Designing a nanobody against an addiction module antitoxin

The target is a protein from Pseudomonadota annotated as an addiction module antitoxin, possibly one domain of it.

Target sequence: MKLAWTRRALNDLRRIADHIAADNPTAARALVEDIRPRAMNLQRFPLIGRIGGYQDTRELVVHKNYLLTYRLRGDEVQVLQVWHAAQRRR

Starting nanobody: QVQLQESGGGLVQAGGSLRLSCAASGRIDSRYSVAWFRQTPGKEREFVAAISSSGTQTLYADSVKGRLTISRGNAKNTVSLQMNVLKPDDTAVYYCAAVRTSYNKPDEYWGQGTQVTVSS

Every structure and outcome here is a computed prediction, with no experimental check. Residues are numbered sequentially along each chain, without an antibody numbering scheme.

The starting nanobody sits over a target loop containing Phe45, Pro46, Leu47 and Ile48. Binder residues Ala35, Phe37, Ala97 and Val99 gather around Phe45, while Phe47, Ala50 and Leu59 cover Pro46 and Leu47. Toward the edges, binder Gln57 hydrogen-bonds to target Arg58, and the CDR3 loop reaches the helix bearing target Arg38 and Arg44.

Each variant makes a swap in the nanobody and is compared with the parent, the best design so far.

Problem. What does E108D do in CDR3?

Solution. It is disfavored by the calculation. Glu108 forms a salt bridge with target Arg44 and rests against Phe45, whereas the aspartate variant has no reliable pose. Aspartate keeps the charge but is one carbon shorter, so reach probably matters. Glu108 stays.

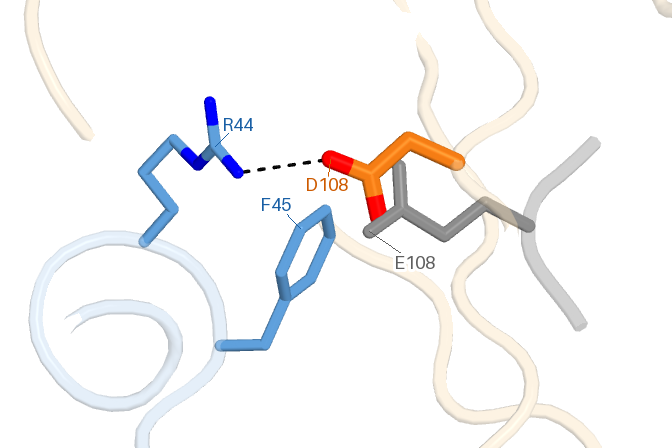
E108D beside target Arg44 and Phe45, with the old side chain gray, the new one orange and target residues blue. Dashes in these pictures mark polar contacts in a single prediction; the text follows the consensus of the predictions, so the two can differ.

Problem. How does A97K, at the base of CDR3, fare?

Solution. The calculation disfavors it, and Ala97 stays. The alanine's methyl group lies against target Phe45, but with lysine the model cannot place the binder with confidence. A long, charged side chain probably fits poorly into this close, nonpolar contact.

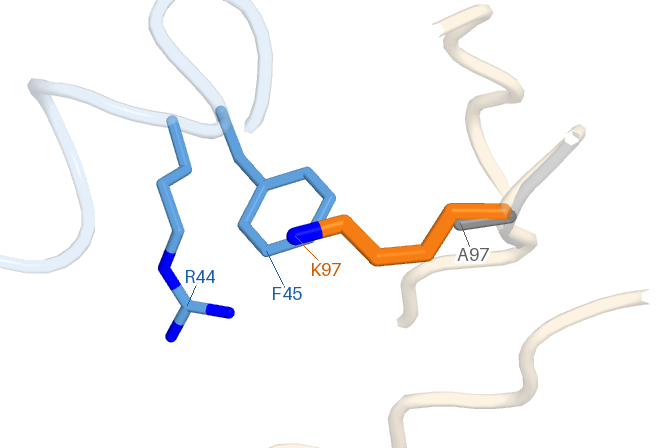
A97K laid onto the parent's pose, with target Arg44 and Phe45.

Problem. What follows from Y103F in CDR3?

Solution. The calculation is indifferent, so the parent stands. Tyr103 only grazes target Arg38, Val61, His63 and Lys64, and phenylalanine grazes Arg38 and Val61. The tyrosine hydroxyl seems to contribute little.

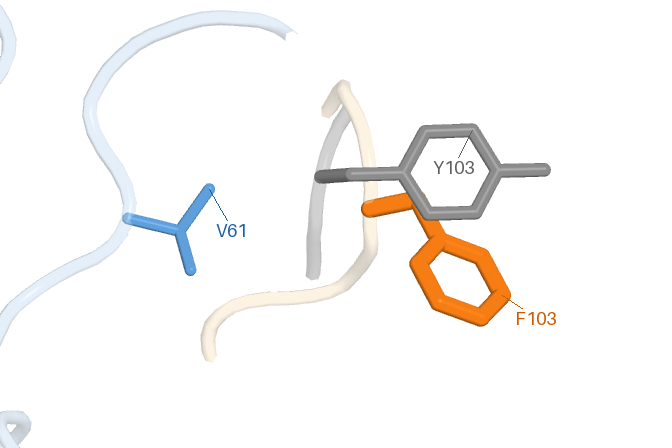
Y103F near target Val61.

Problem. How does E108Y compare with the parent?

Solution. It is disfavored and dropped. The glutamate's contacts with target Arg44 and Phe45 give way to an uncertain pose. Tyrosine is bulky and cannot form a salt bridge. Taken with E108D, this suggests that the position needs both the charge and the length of glutamate.

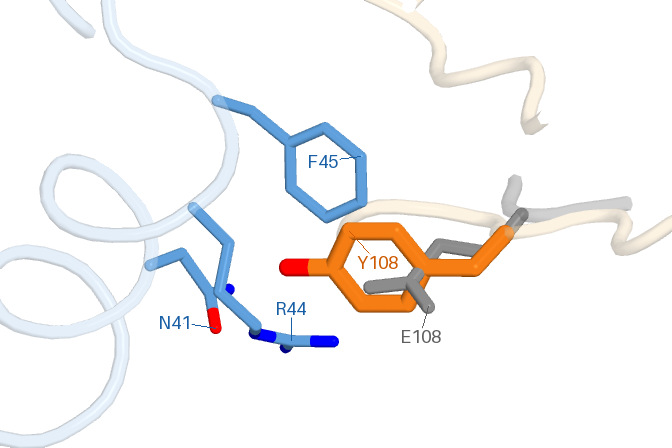
E108Y laid onto the parent's pose, with target Asn41, Arg44 and Phe45.

Problem. What is the effect of I51V in CDR2?

Solution. The variant comes out level, and Ile51 is retained. Either side chain merely brushes target Leu47, so removing a carbon probably changes little at the interface.

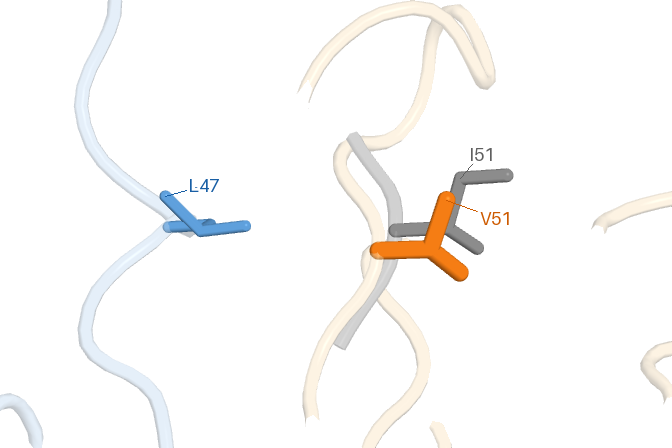
I51V next to target Leu47.

Problem. What happens with P106T in CDR3?

Solution. It is favored by the calculation and becomes the parent. Pro106 makes only glancing contact with target Arg38 and Asn41, while Thr106 hydrogen-bonds to Asn41. Unlike proline, threonine can donate hydrogen bonds, which plausibly suits this polar helix face. The gain comes even though binder Thr101 loses contact with target Leu60.

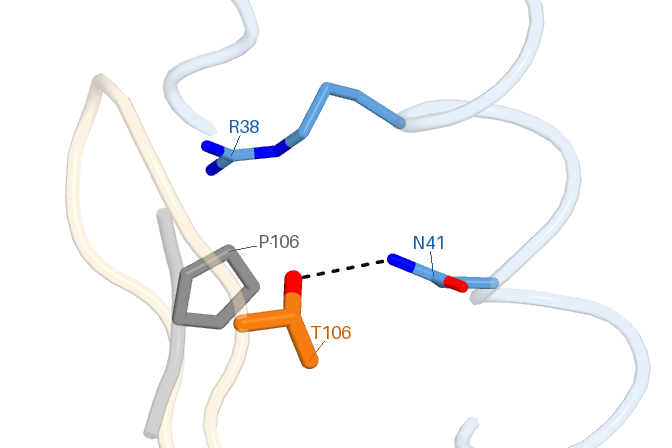
P106T with target Arg38 and Asn41.

Problem. What does Y103F do now that Thr106 is present?

Solution. The result is a tie, and tyrosine stays. In this parent, Tyr103 bonds through its backbone to target Arg38 and leans on His63 and Lys64. Phe103 only skims Arg38, Val61 and Lys64, so the tyrosine's closer contacts appear dispensable.

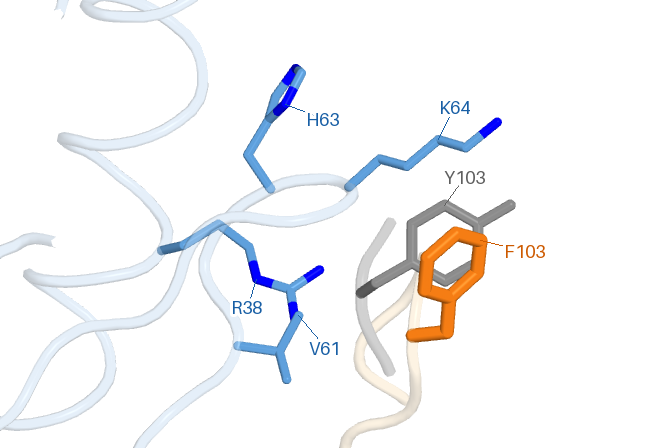
Y103F with target Arg38, Val61, His63 and Lys64.

Problem. How does the CDR3 swap T101N fare?

Solution. The calculation strongly favors it, and it is carried forward. Thr101 hydrogen-bonds to target Arg38 and lies against Ile48. Asn101 keeps both contacts, reaches Leu60 and adds a hydrogen bond to the backbone of Val61. Its amide extends farther than threonine's hydroxyl and can both donate and accept, which probably lets it link the helix to the neighboring strand. Elsewhere, binder Ser33 gains contact with target Ile48, and binder Tyr103 leaves His63.

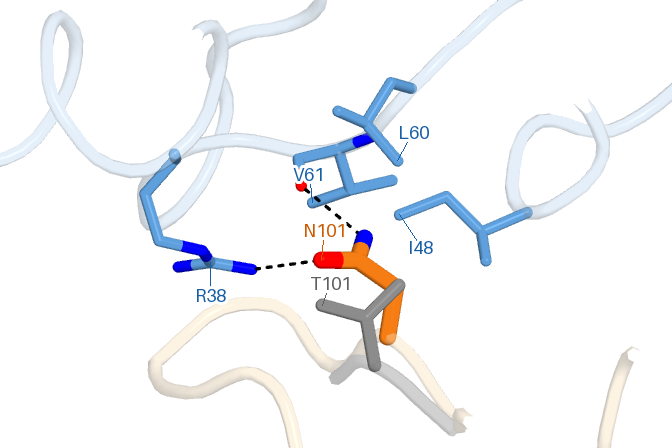
T101N among target Arg38, Ile48, Leu60 and Val61.

Problem. What comes of S33R in CDR1?

Solution. It is strongly disfavored, so Ser33 remains. The small serine fits against target Ile48, but the arginine variant yields no trustworthy pose. A large, charged side chain probably crowds this hydrophobic stretch of the target loop.

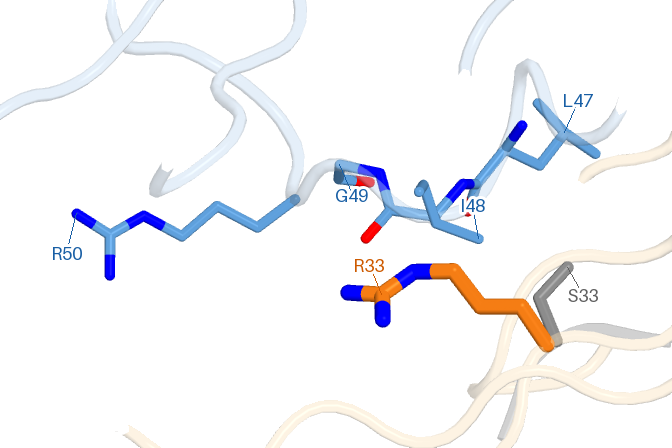
S33R laid onto the parent's pose, with target Leu47, Ile48, Gly49 and Arg50.

Problem. What does K105Q do in CDR3?

Solution. It makes no clear difference and is not adopted. Lys105 hydrogen-bonds to target Arg38 through its backbone, while Gln105 has only slight contact there. Neither that bond nor the positive charge seems essential.

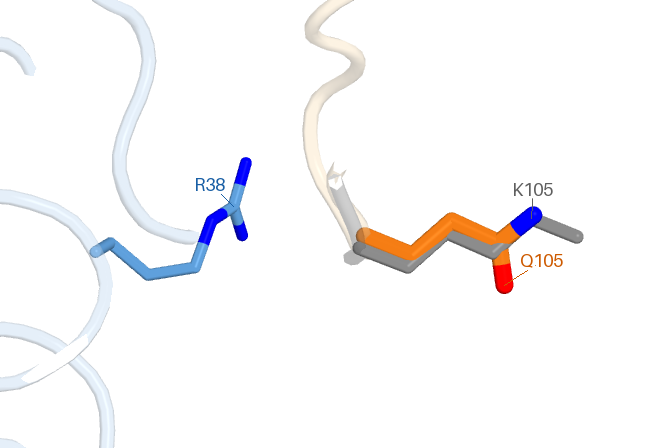
K105Q near target Arg38.

Problem. How does T106Q compare?

Solution. The two designs are about even, and Thr106 stays. Threonine hydrogen-bonds to target Arg38 and Asn41 and nestles against the latter. Glutamine keeps a bond to Asn41 and reaches Ile48. Meanwhile binder Glu108 gains a bond to Asn41, and binder Ser33 loses touch with Ile48. These changes may offset each other, and the bond from position 106 to Asn41 is what both residues offer over proline.

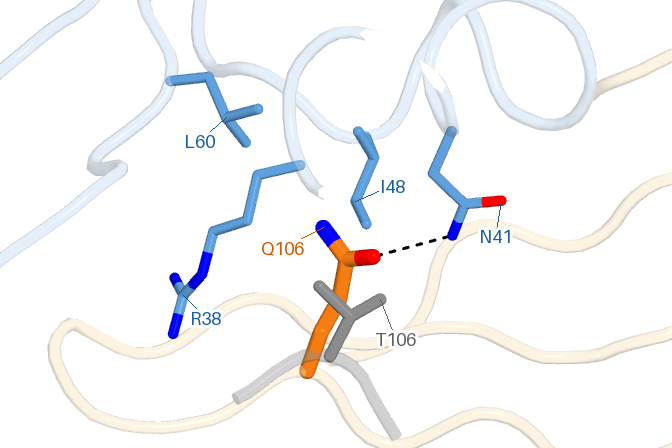
T106Q with target Arg38, Asn41, Ile48 and Leu60.

Problem. What is the outcome of Y103K?

Solution. The calculation has no preference, leaving the parent in place. Lys103 keeps the backbone bond to target Arg38 but gives up the tyrosine's contact with Lys64. Binder Lys105 also loses its backbone bond to Arg38. An aromatic ring appears unnecessary at 103.

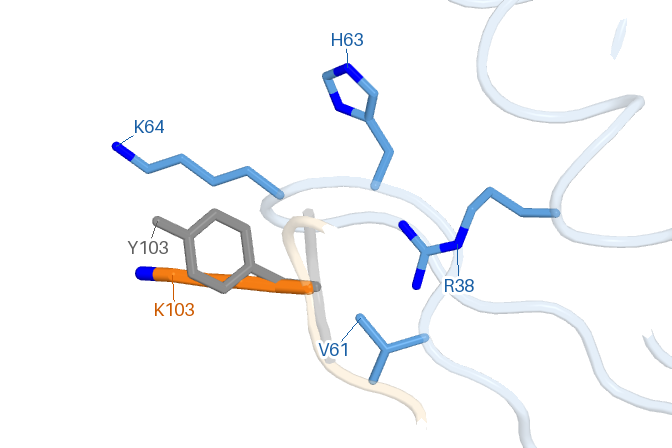
Y103K with target Arg38, Val61, His63 and Lys64.

Problem. What happens with K105G?

Solution. It is neutral, and lysine is kept. The backbone bond to target Arg38 fades to a light touch, as it does with glutamine. Since removing the whole side chain costs so little, it probably does little for the interface.

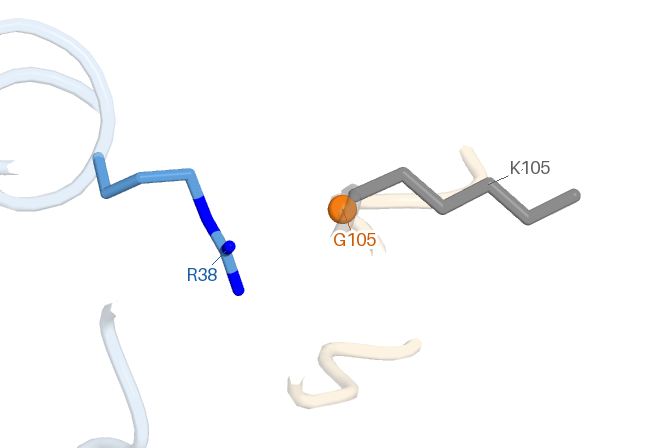
K105G near target Arg38.

Problem. How does V99A in CDR3 fare?

Solution. This variant is favored by the calculation and becomes the parent. Val99 contacts target Phe45 and Ile48, whereas Ala99 contacts only Phe45. Binder Trp110 also loses contact with Phe45. These losses do not explain the gain, though a smaller side chain might ease crowding.

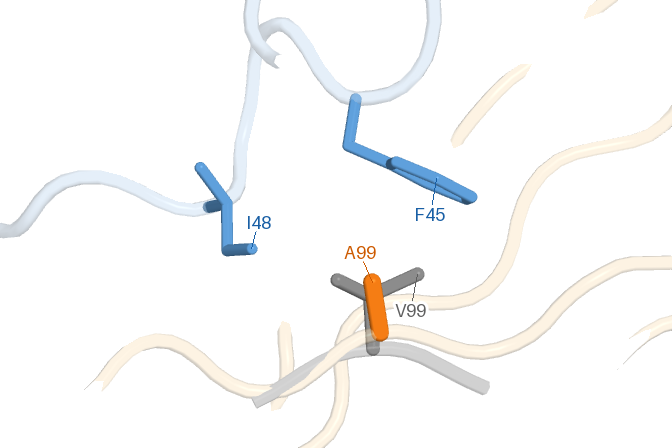
V99A against target Phe45 and Ile48.

Problem. What does Y103P do?

Solution. It leaves the outcome about the same, so Tyr103 remains. Proline preserves the backbone bond to target Arg38 and rests on Val61 in place of Lys64, while binder Lys105 loses its bond to Arg38. With phenylalanine, lysine and proline all tolerated, side-chain identity seems to matter little here.

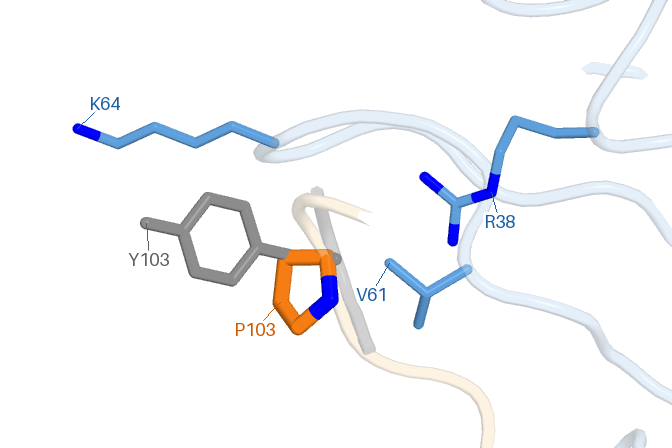
Y103P with target Arg38, Val61 and Lys64.

Problem. What is the effect of R100Y in CDR3?

Solution. It is neither favored nor disfavored, and Arg100 stays. The arginine just brushes target Ile48, and tyrosine makes no lasting contact with the target. The position probably lies at the margin of the interface.

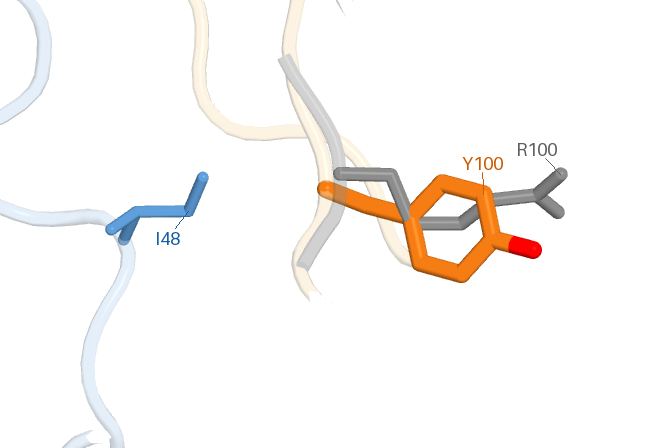
R100Y near target Ile48.

Problem. How does N104D in CDR3 compare?

Solution. It draws level and is not adopted. Both residues only graze target Arg38, so the added negative charge finds no salt bridge there. Binder Phe37 loses contact with target Phe45, with no evident cost.

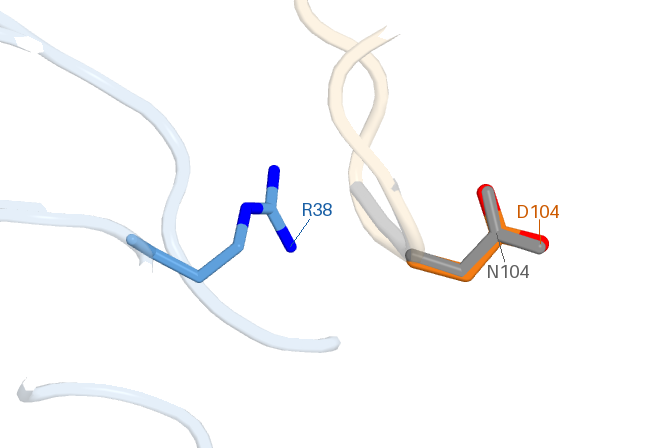
N104D near target Arg38.

The best design overall is V99A+T101N+P106T. The calculation strongly favors it over the start, and its predicted interface is confident.

Final nanobody: QVQLQESGGGLVQAGGSLRLSCAASGRIDSRYSVAWFRQTPGKEREFVAAISSSGTQTLYADSVKGRLTISRGNAKNTVSLQMNVLKPDDTAVYYCAAARNSYNKTDEYWGQGTQVTVSS

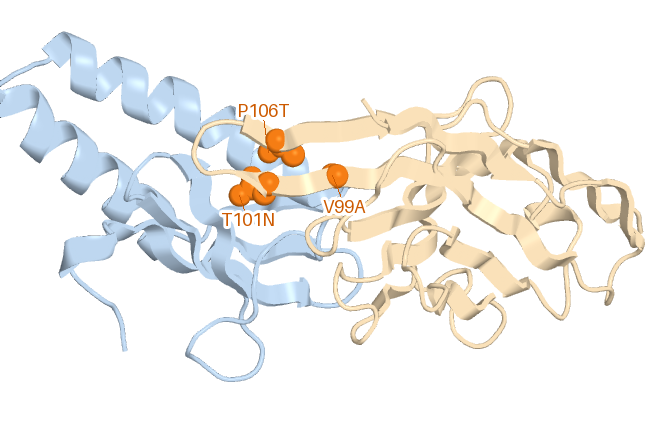
The final complex, with the target pale blue, the binder pale orange and the side chains that differ from the start as orange spheres.

The predictions favor a close, largely nonpolar fit over the target loop from Phe45 to Ile48. Binder Ala35, Phe37, Phe47, Ala50 and Leu59 supply much of that surface, although they were not varied. Small side chains suit the positions beside it: serine at 33 and alanine at 97 and 99. Long, charged replacements such as Arg33 and Lys97 are best avoided.

Around that patch, the predictions favor polar groups with the right reach. These are asparagine at binder position 101 to link target Arg38 with the Val61 backbone, threonine or glutamine at 106 to bond with target Asn41, and glutamate at 108 to pair with target Arg44, where aspartate and tyrosine are both disfavored. Binder positions 51, 100, 103, 104 and 105 tolerate the swaps tried but gain nothing clear from them.